The starting design was an 82-residue helical minibinder that lay with its second and third helices against a putative gamma-glutamylcyclotransferase from Rhodospirillales.

Target sequence: MLSFFFYGTLMDPDLQAVVLGGRLPEGVSAVLAGYRRRLVAGQDYPAIAPVKGSSVSGLLLDGVSPTMAARASQYEGPQYTATSLPVTAEDGTVRDAWAFLPMADIRLSARDWSLDAWQRRRKHLALKSASAYMAAIPTGALRRIQSDWISRLRDSRRA

Starting binder sequence: MKELFRELEEALKKVKPGERLKTFLEYFRQFFKEIQGAFPALEESGYDEEKDKEIEKEALEVLEMFKELYKKLKEEERKRRQ

The predicted pose of the binder on its target:
């Protein structure tokens, strides 16, 4: 099973369940050092970029299957790349977890992003659109992405 | 938002029948990314509730157009297998 670090909208348990295709036990708080979270310029969603001395609070989620990871990859789209990063869990343990990082050409604004504000103002539309999008994905359409995640899981076990 | 849907309709004329659903899903992803960009920044600008509601209403209308097209594409795929 894979571990993910979520720092944006996928911290919301309802959107998370829609995107992953199932509910997982609640994750734990974690911190990613050396990054800063900001809104993408002109958008309602966050991204993170390397910034010395900064950190990002987020959610460390265990038990993510390759199928769930493939769904998340499809949802995030080509503007984000999954990268394994060291995060510090709330118990102080440093753990590797996958995070979706923006492509280098995504422009960040100077403004902070708030999960609470997003949940009040955007979540209802996001759930409707994400539910329709994820339901339209045909069985087997994510096979290649799923195979890539299976390979990544096997490679991490052999290290 | 309606322009992206018209682009999808034109694109579907140019792709193989077996590639239509894949093309549809690519445009659908672009659609929900585009509607996120159409909303005012949550904490940066003068938030206008009436404009926000108007954009949301249009987004929901276009979402229904995507859902309808999806149903048609599924029906076409089913008929081709016969």
């Amino acid at each position: 099973m894979l571990s993910f670090f979520f720092y944006g909208t996928l911290m919301d348990p309802d959107l998370q369940a829609v995107v992953l295709g199932g509910r997982l036990p609640e994750g734990v708080s974690a911190v990613l050092a050396g990054y800063r979270r900001r809104l993408v310029a002109g958008q309602d969603y966050p991204a993170i970029a390397p910034v010395k001395g900064s950190s990002v609070s987020g959610l460390l989620l265990d038990g993510v299957s390759p199928t769930m990871a493939a769904r998340a990859s499809q949802y995030e789209g080509p503007q984000y790349t999954a990268t394994s990063l060291p995060v510090t869990a709330e118990d102080g343990t440093v753990r590797d977890a996958w995070a979706f990082l923006p492509m280098a050409d995504i422009r960040l604004s100077a403004r902070d992003w708030s999960l609470d504000a997003w949940q009040r103002r955007r979540k209802h539309l996001a759930l409707k659109s994400a539910s329709a999008y994820m339901a339209a994905i045909p069985t087997g359409a994510l096979r290649r992405i799923q195979s890539d995640w299976i390979s990544r899981l096997r490679d991490s076990r052999r290290a | 938002m309606k322009e992206l849907f018209r682009e999808l309709e034109e694109a579907l004329k140019k792709v193989k029948p077996g590639e239509r659903l894949k093309t549809f899903l690519e445009y659908f992803r672009q659609f929900f990314k585009e509607i996120q960009g159409a909303f005012p920044a949550l904490e940066e600008s003068g938030y206008d509730e009436e404009k926000d509601k108007e954009i949301e209403k249009e987004a929901l209308e276009v979402l229904e157009m995507f859902k309808e097209l999806y149903k048609k594409l599924k029906e076409e795929e089913r008929k081709r297998r016969q």

Binding was never measured, and all structures and outcomes described here came from a predictive model.

Helix 2 supplied most of the interface. Its L21, L25, F28 and F32 covered the target's surface from S129 to P138, while its F39 rested against target R122 and L125. From helix 3, A59, L60 and L63 met the target helix carrying L125, K128 and S129. Each variant was made from, and compared with, the best binder so far, called the baseline.

Q36M ranked about level with the starting design. The binder's glutamine had leaned on target Y45, and methionine also reached D44 and A126. Touching more of the target brought no predicted advantage, so the mutation was not kept.

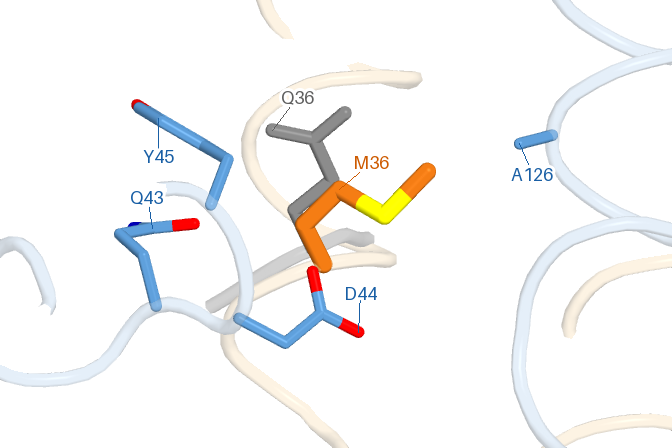
Q36M near target Q43, D44, Y45 and A126, with the old side chain gray, the new one orange and target residues blue. Throughout, dashed lines are the polar contacts of just the one model drawn; a bond that most other predictions lack is treated as absent in the text.

E44N+L63Q scored below the baseline and was set aside. Binder position 44 lost its salt bridge to target R111, while position 63 traded packing against target K128 and S129 for a hydrogen bond to S129. Either loss could have been responsible, since the mutations came together.

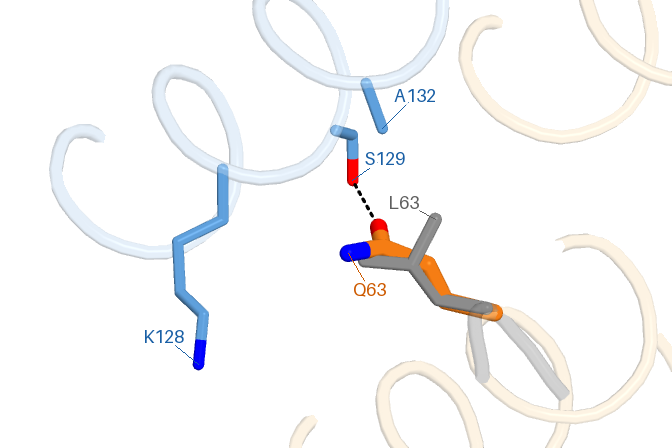
L63Q beside target K128, S129 and A132.

With F28V+D52E, predicted binding was essentially unchanged, and the baseline stayed. Valine still touched target Y133 but no longer reached A132, and the longer glutamate paired with target R121 as well as R122. Both mutations may have been harmless, or their effects may have cancelled.

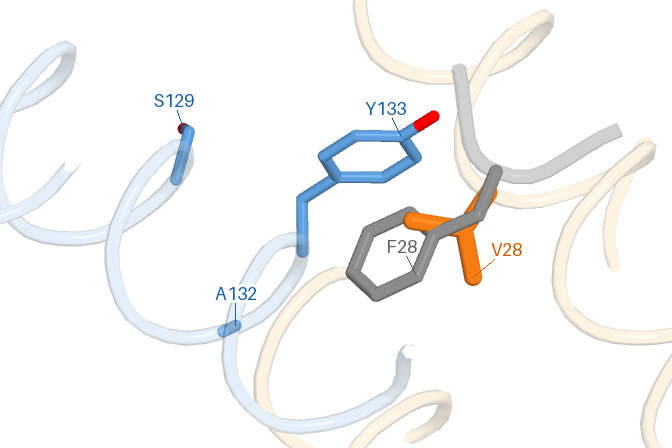
F28V facing target S129, A132 and Y133.

L60D scored on a par with the baseline and was not retained. Leucine's nonpolar contact with target L125 gave way to a salt bridge with K128. Placing a charge in an interface often costs energy, but the neighbouring lysine may have compensated.

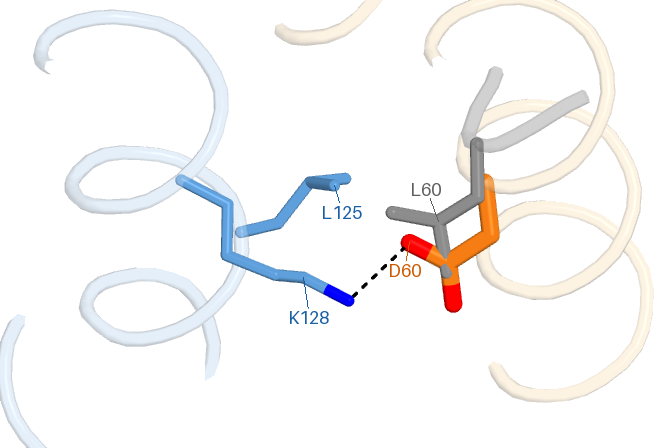
L60D with target L125 and K128.

L60F+L63Q was far less likely to bind, by the model, and was dropped. The two leucines had covered target L125, K128 and S129, but the variant could not be placed reliably, leaving no new contacts to interpret. A bulky ring beside a newly polar residue may have spoiled the fit of helix 3.

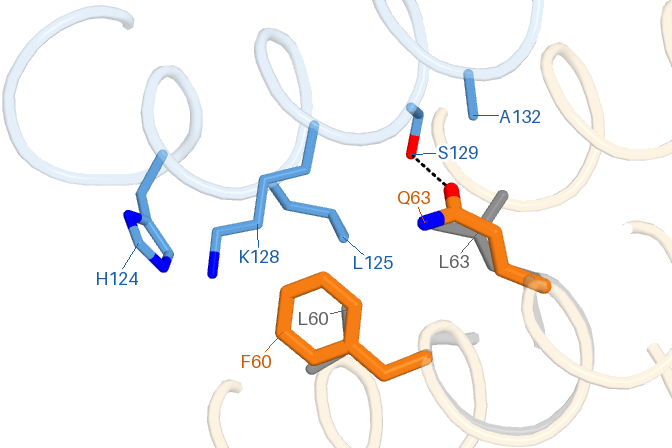
L60F+L63Q along target H124, L125, K128, S129 and A132.

R29Q made little difference to the ranking, so arginine stayed. Glutamine preserved the hydrogen bond and packing with target Y133, while giving up hydrogen bonds to Q74 and contact with G77 and P78. Arginine's wider network apparently contributed less than its extent suggested.

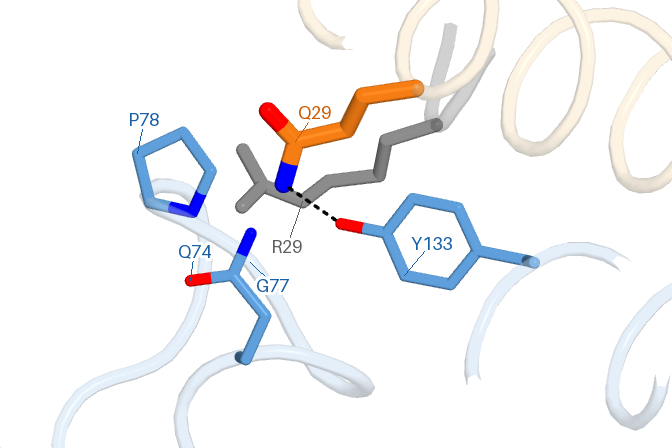
R29Q among target Q74, G77, P78 and Y133.

F28W roughly tied with the baseline and was not adopted. The larger ring added target A136 to the existing contacts with A132 and Y133, while binder L25 lost touch with target I137. The site seemed to accommodate extra bulk without rewarding it.

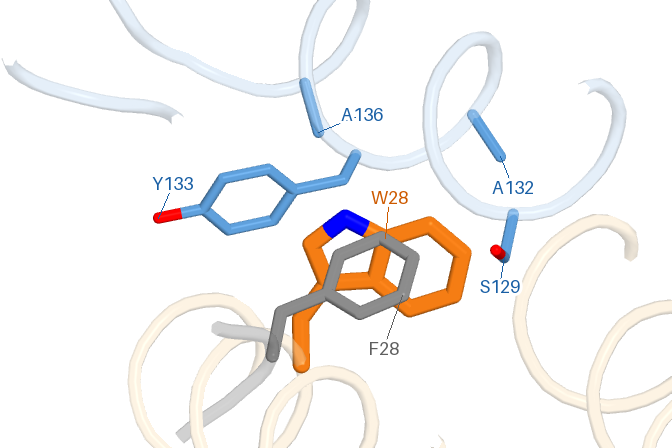
F28W against target S129, A132, Y133 and A136.

F39W left the ranking much as it was, and phenylalanine remained. Tryptophan lay against the same target residues, R122 and L125, although the backbone of binder P40 lost its hydrogen bond to R122. Either aromatic ring could plausibly cover the leucine and the arginine's nonpolar stem.

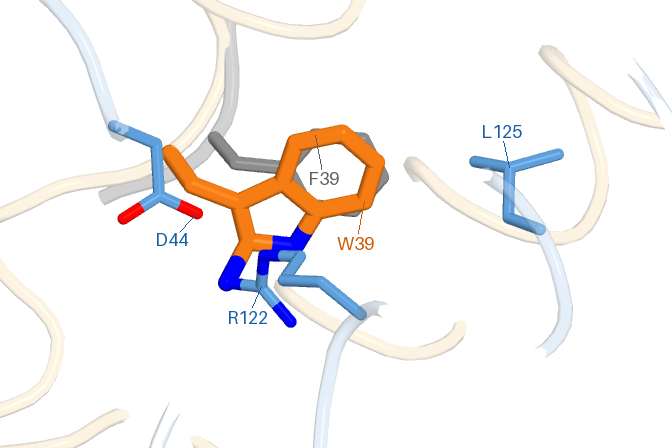
F39W next to target D44, R122 and L125.

G37L+L63D was predicted to diminish binding sharply and was discarded. In the baseline, the binder's G37 backbone had hydrogen-bonded to target Q43, and its L63 had rested on target K128 and S129. No trustworthy arrangement emerged for the variant. Crowding at position 37 and burial of a charge at 63 were both possible causes.

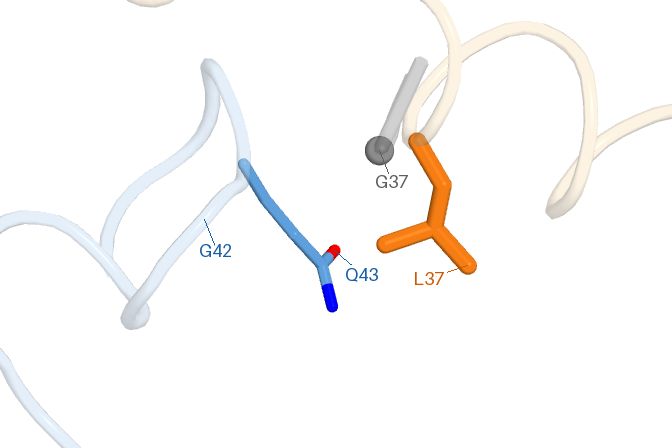
G37L by target G42 and Q43.

F28G+E56K ranked far worse and was also left behind. Glycine removed the ring that had covered target A132 and Y133, and lysine reversed a charge that had only grazed target H124 and L125. The model could not settle on a complex. Given the earlier tolerance of valine, position 28 may simply have needed some nonpolar bulk, though E56K could also have done the damage.

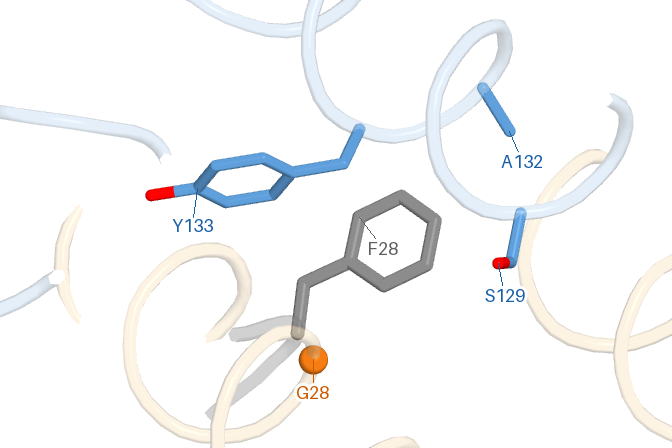
F28G opposite target S129, A132 and Y133.

D52Q ranked better and became the new baseline. Aspartate had formed a salt bridge with target R122, whereas glutamine only brushed R121. Elsewhere, binder Q36 gained contact with target D44, and several other contacts lapsed. These changes did not readily explain the gain, but they suggested that this salt bridge was dispensable.

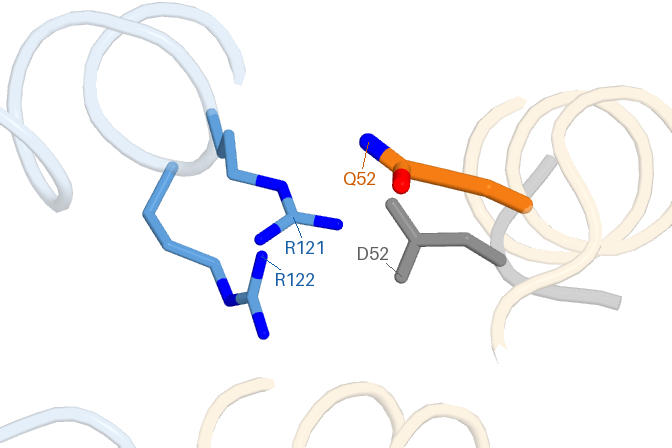
D52Q alongside target R121 and R122.

K33T, added to the D52Q design, scored about the same and was not kept. Lysine had hydrogen-bonded to target Q79 in this baseline, while threonine scarcely reached target Q43. The lost bond was probably worth little, as is common when water can replace a polar partner.

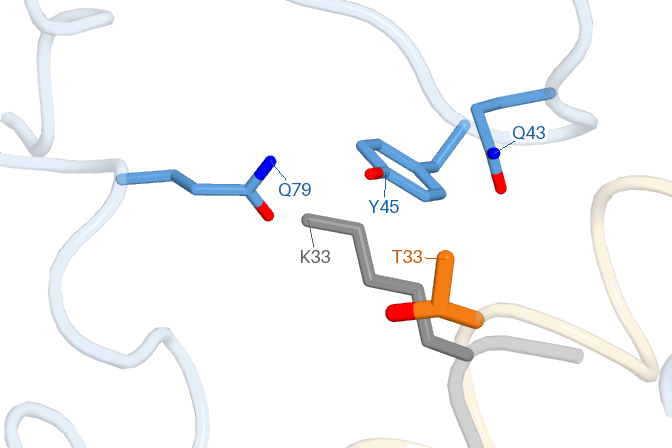
K33T near target Q43, Y45 and Q79.

F39D scored far below the baseline and was rejected. The ring's packing against target R122 and L125 disappeared, and aspartate found no lasting partner, despite the arginine's opposite charge. As a single mutation, this gave the clearest evidence that position 39 needed a large hydrophobic side chain.

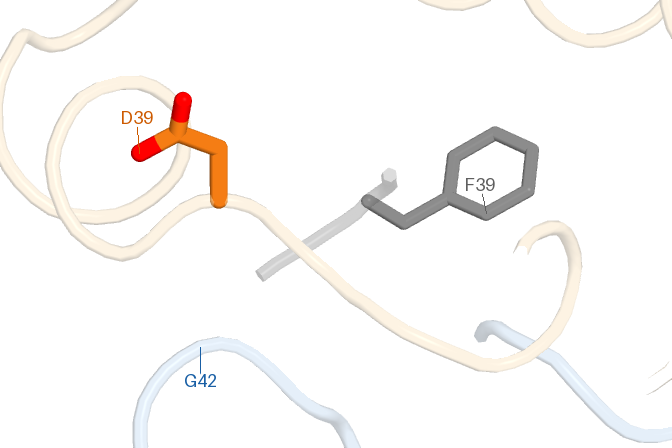
F39D near target G42, with the old binder overlaid on the new pose.

By the model, F39H+E43R was less likely to bind, so the baseline stood. Histidine did not maintain the packing on target R122 and L125, and arginine forfeited the salt bridges from binder E43 to target R121 and R122. Neither new residue held a stable contact. The smaller, more polar ring, charge repulsion, or both could have accounted for the decline.

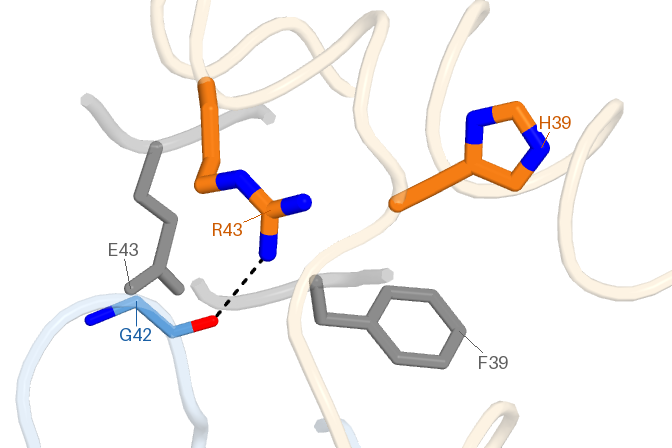
F39H+E43R near target G42, with the old binder superimposed on the new pose.

Q36G was predicted to boost binding and was carried forward with D52Q. Glycine gave up packing against target D44 and Y45 but kept the backbone-to-backbone hydrogen bond with D44. New hydrogen bonds joined the binder's K33 backbone to target Q43, and its E56 to target H124. Since methionine had made no difference earlier, removing the side chain may have let the helix settle against this target loop.

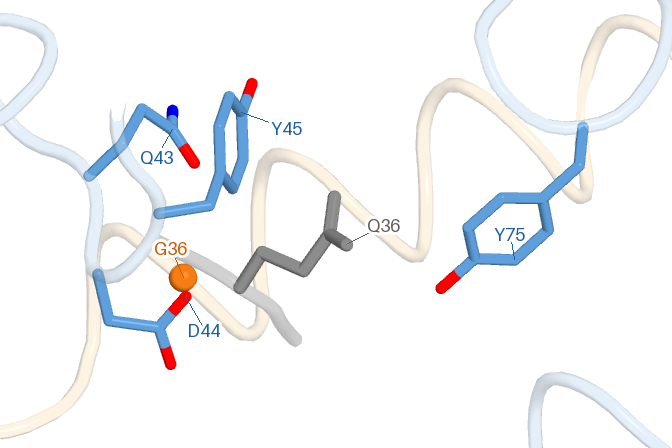
Q36G beside target Q43, D44, Y45 and Y75.

R29H ranked close to this baseline and did not replace it. Histidine kept a hydrogen bond to the backbone of target Y75 and lay against Y133, but lost arginine's hydrogen bonds to Q74 and Y133. As with glutamine, a shorter polar residue touching Y133 appeared sufficient.

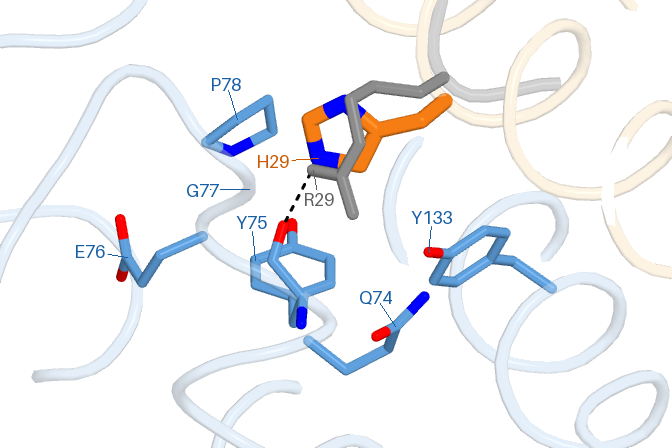
R29H with target Q74 through P78 and Y133.

P40G+E43Q scored above the baseline and was kept. Both positions touched the target only lightly before and after, but shifted from around its R121 and R122 toward its D44. Binder F39 gained packing on target D44, binder I35 met target R122, and the binder's G37 backbone hydrogen-bonded to target Q43. Replacing a rigid proline may have allowed helix 2 to reseat, although neither mutation was tested alone.

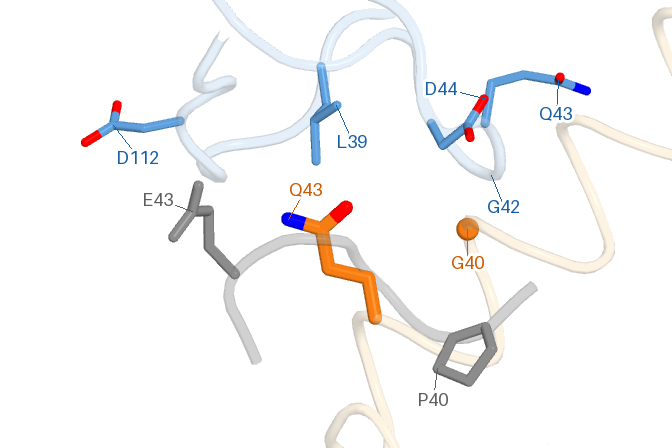
P40G+E43Q near target L39, G42, Q43, D44 and D112, with the old binder overlaid on the new pose.

The best design overall was Q36G+P40G+E43Q+D52Q, which ranked far better than the start and had a confidently predicted interface.

Final binder sequence: MKELFRELEEALKKVKPGERLKTFLEYFRQFFKEIGGAFGALQESGYDEEKQKEIEKEALEVLEMFKELYKKLKEEERKRRQ

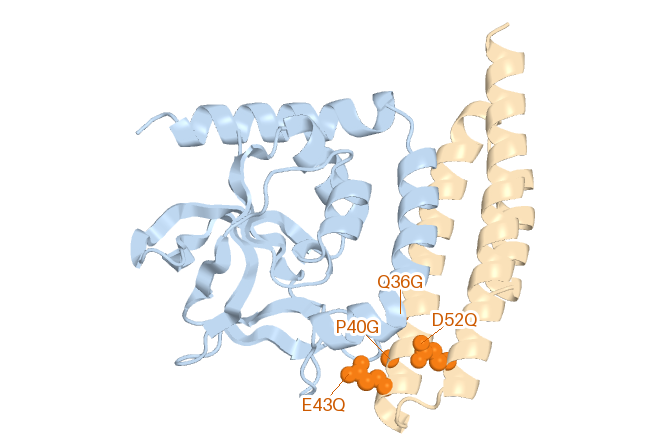
The final complex, with the target pale blue, the binder pale orange and side chains that differ from the start as orange spheres.

Taken together, the predictions favored a hydrophobic binder face along the target's R122 to P138 stretch. The clearest requirement was a large aromatic residue, phenylalanine or tryptophan, at binder position 39. Position 28 accepted nonpolar side chains of several sizes against target Y133. Leucine looked safest at binder position 63, because every variant replacing it ranked worse, though always with a second mutation. The binder's L21, L25 and F32 also lined the interface but were never varied.

Near the target's Q43 and D44 loop, the model preferred backbone hydrogen bonding, with glycine at binder position 36 and, as a pair, glycine at 40 and glutamine at 43. It also preferred glutamine to aspartate at 52, while positions 29 and 33 tolerated other polar residues. The choices to avoid were aspartate at 39 and, less certainly because they came in pairs, a polar residue at 63, glycine at 28 and a bulky side chain at 37.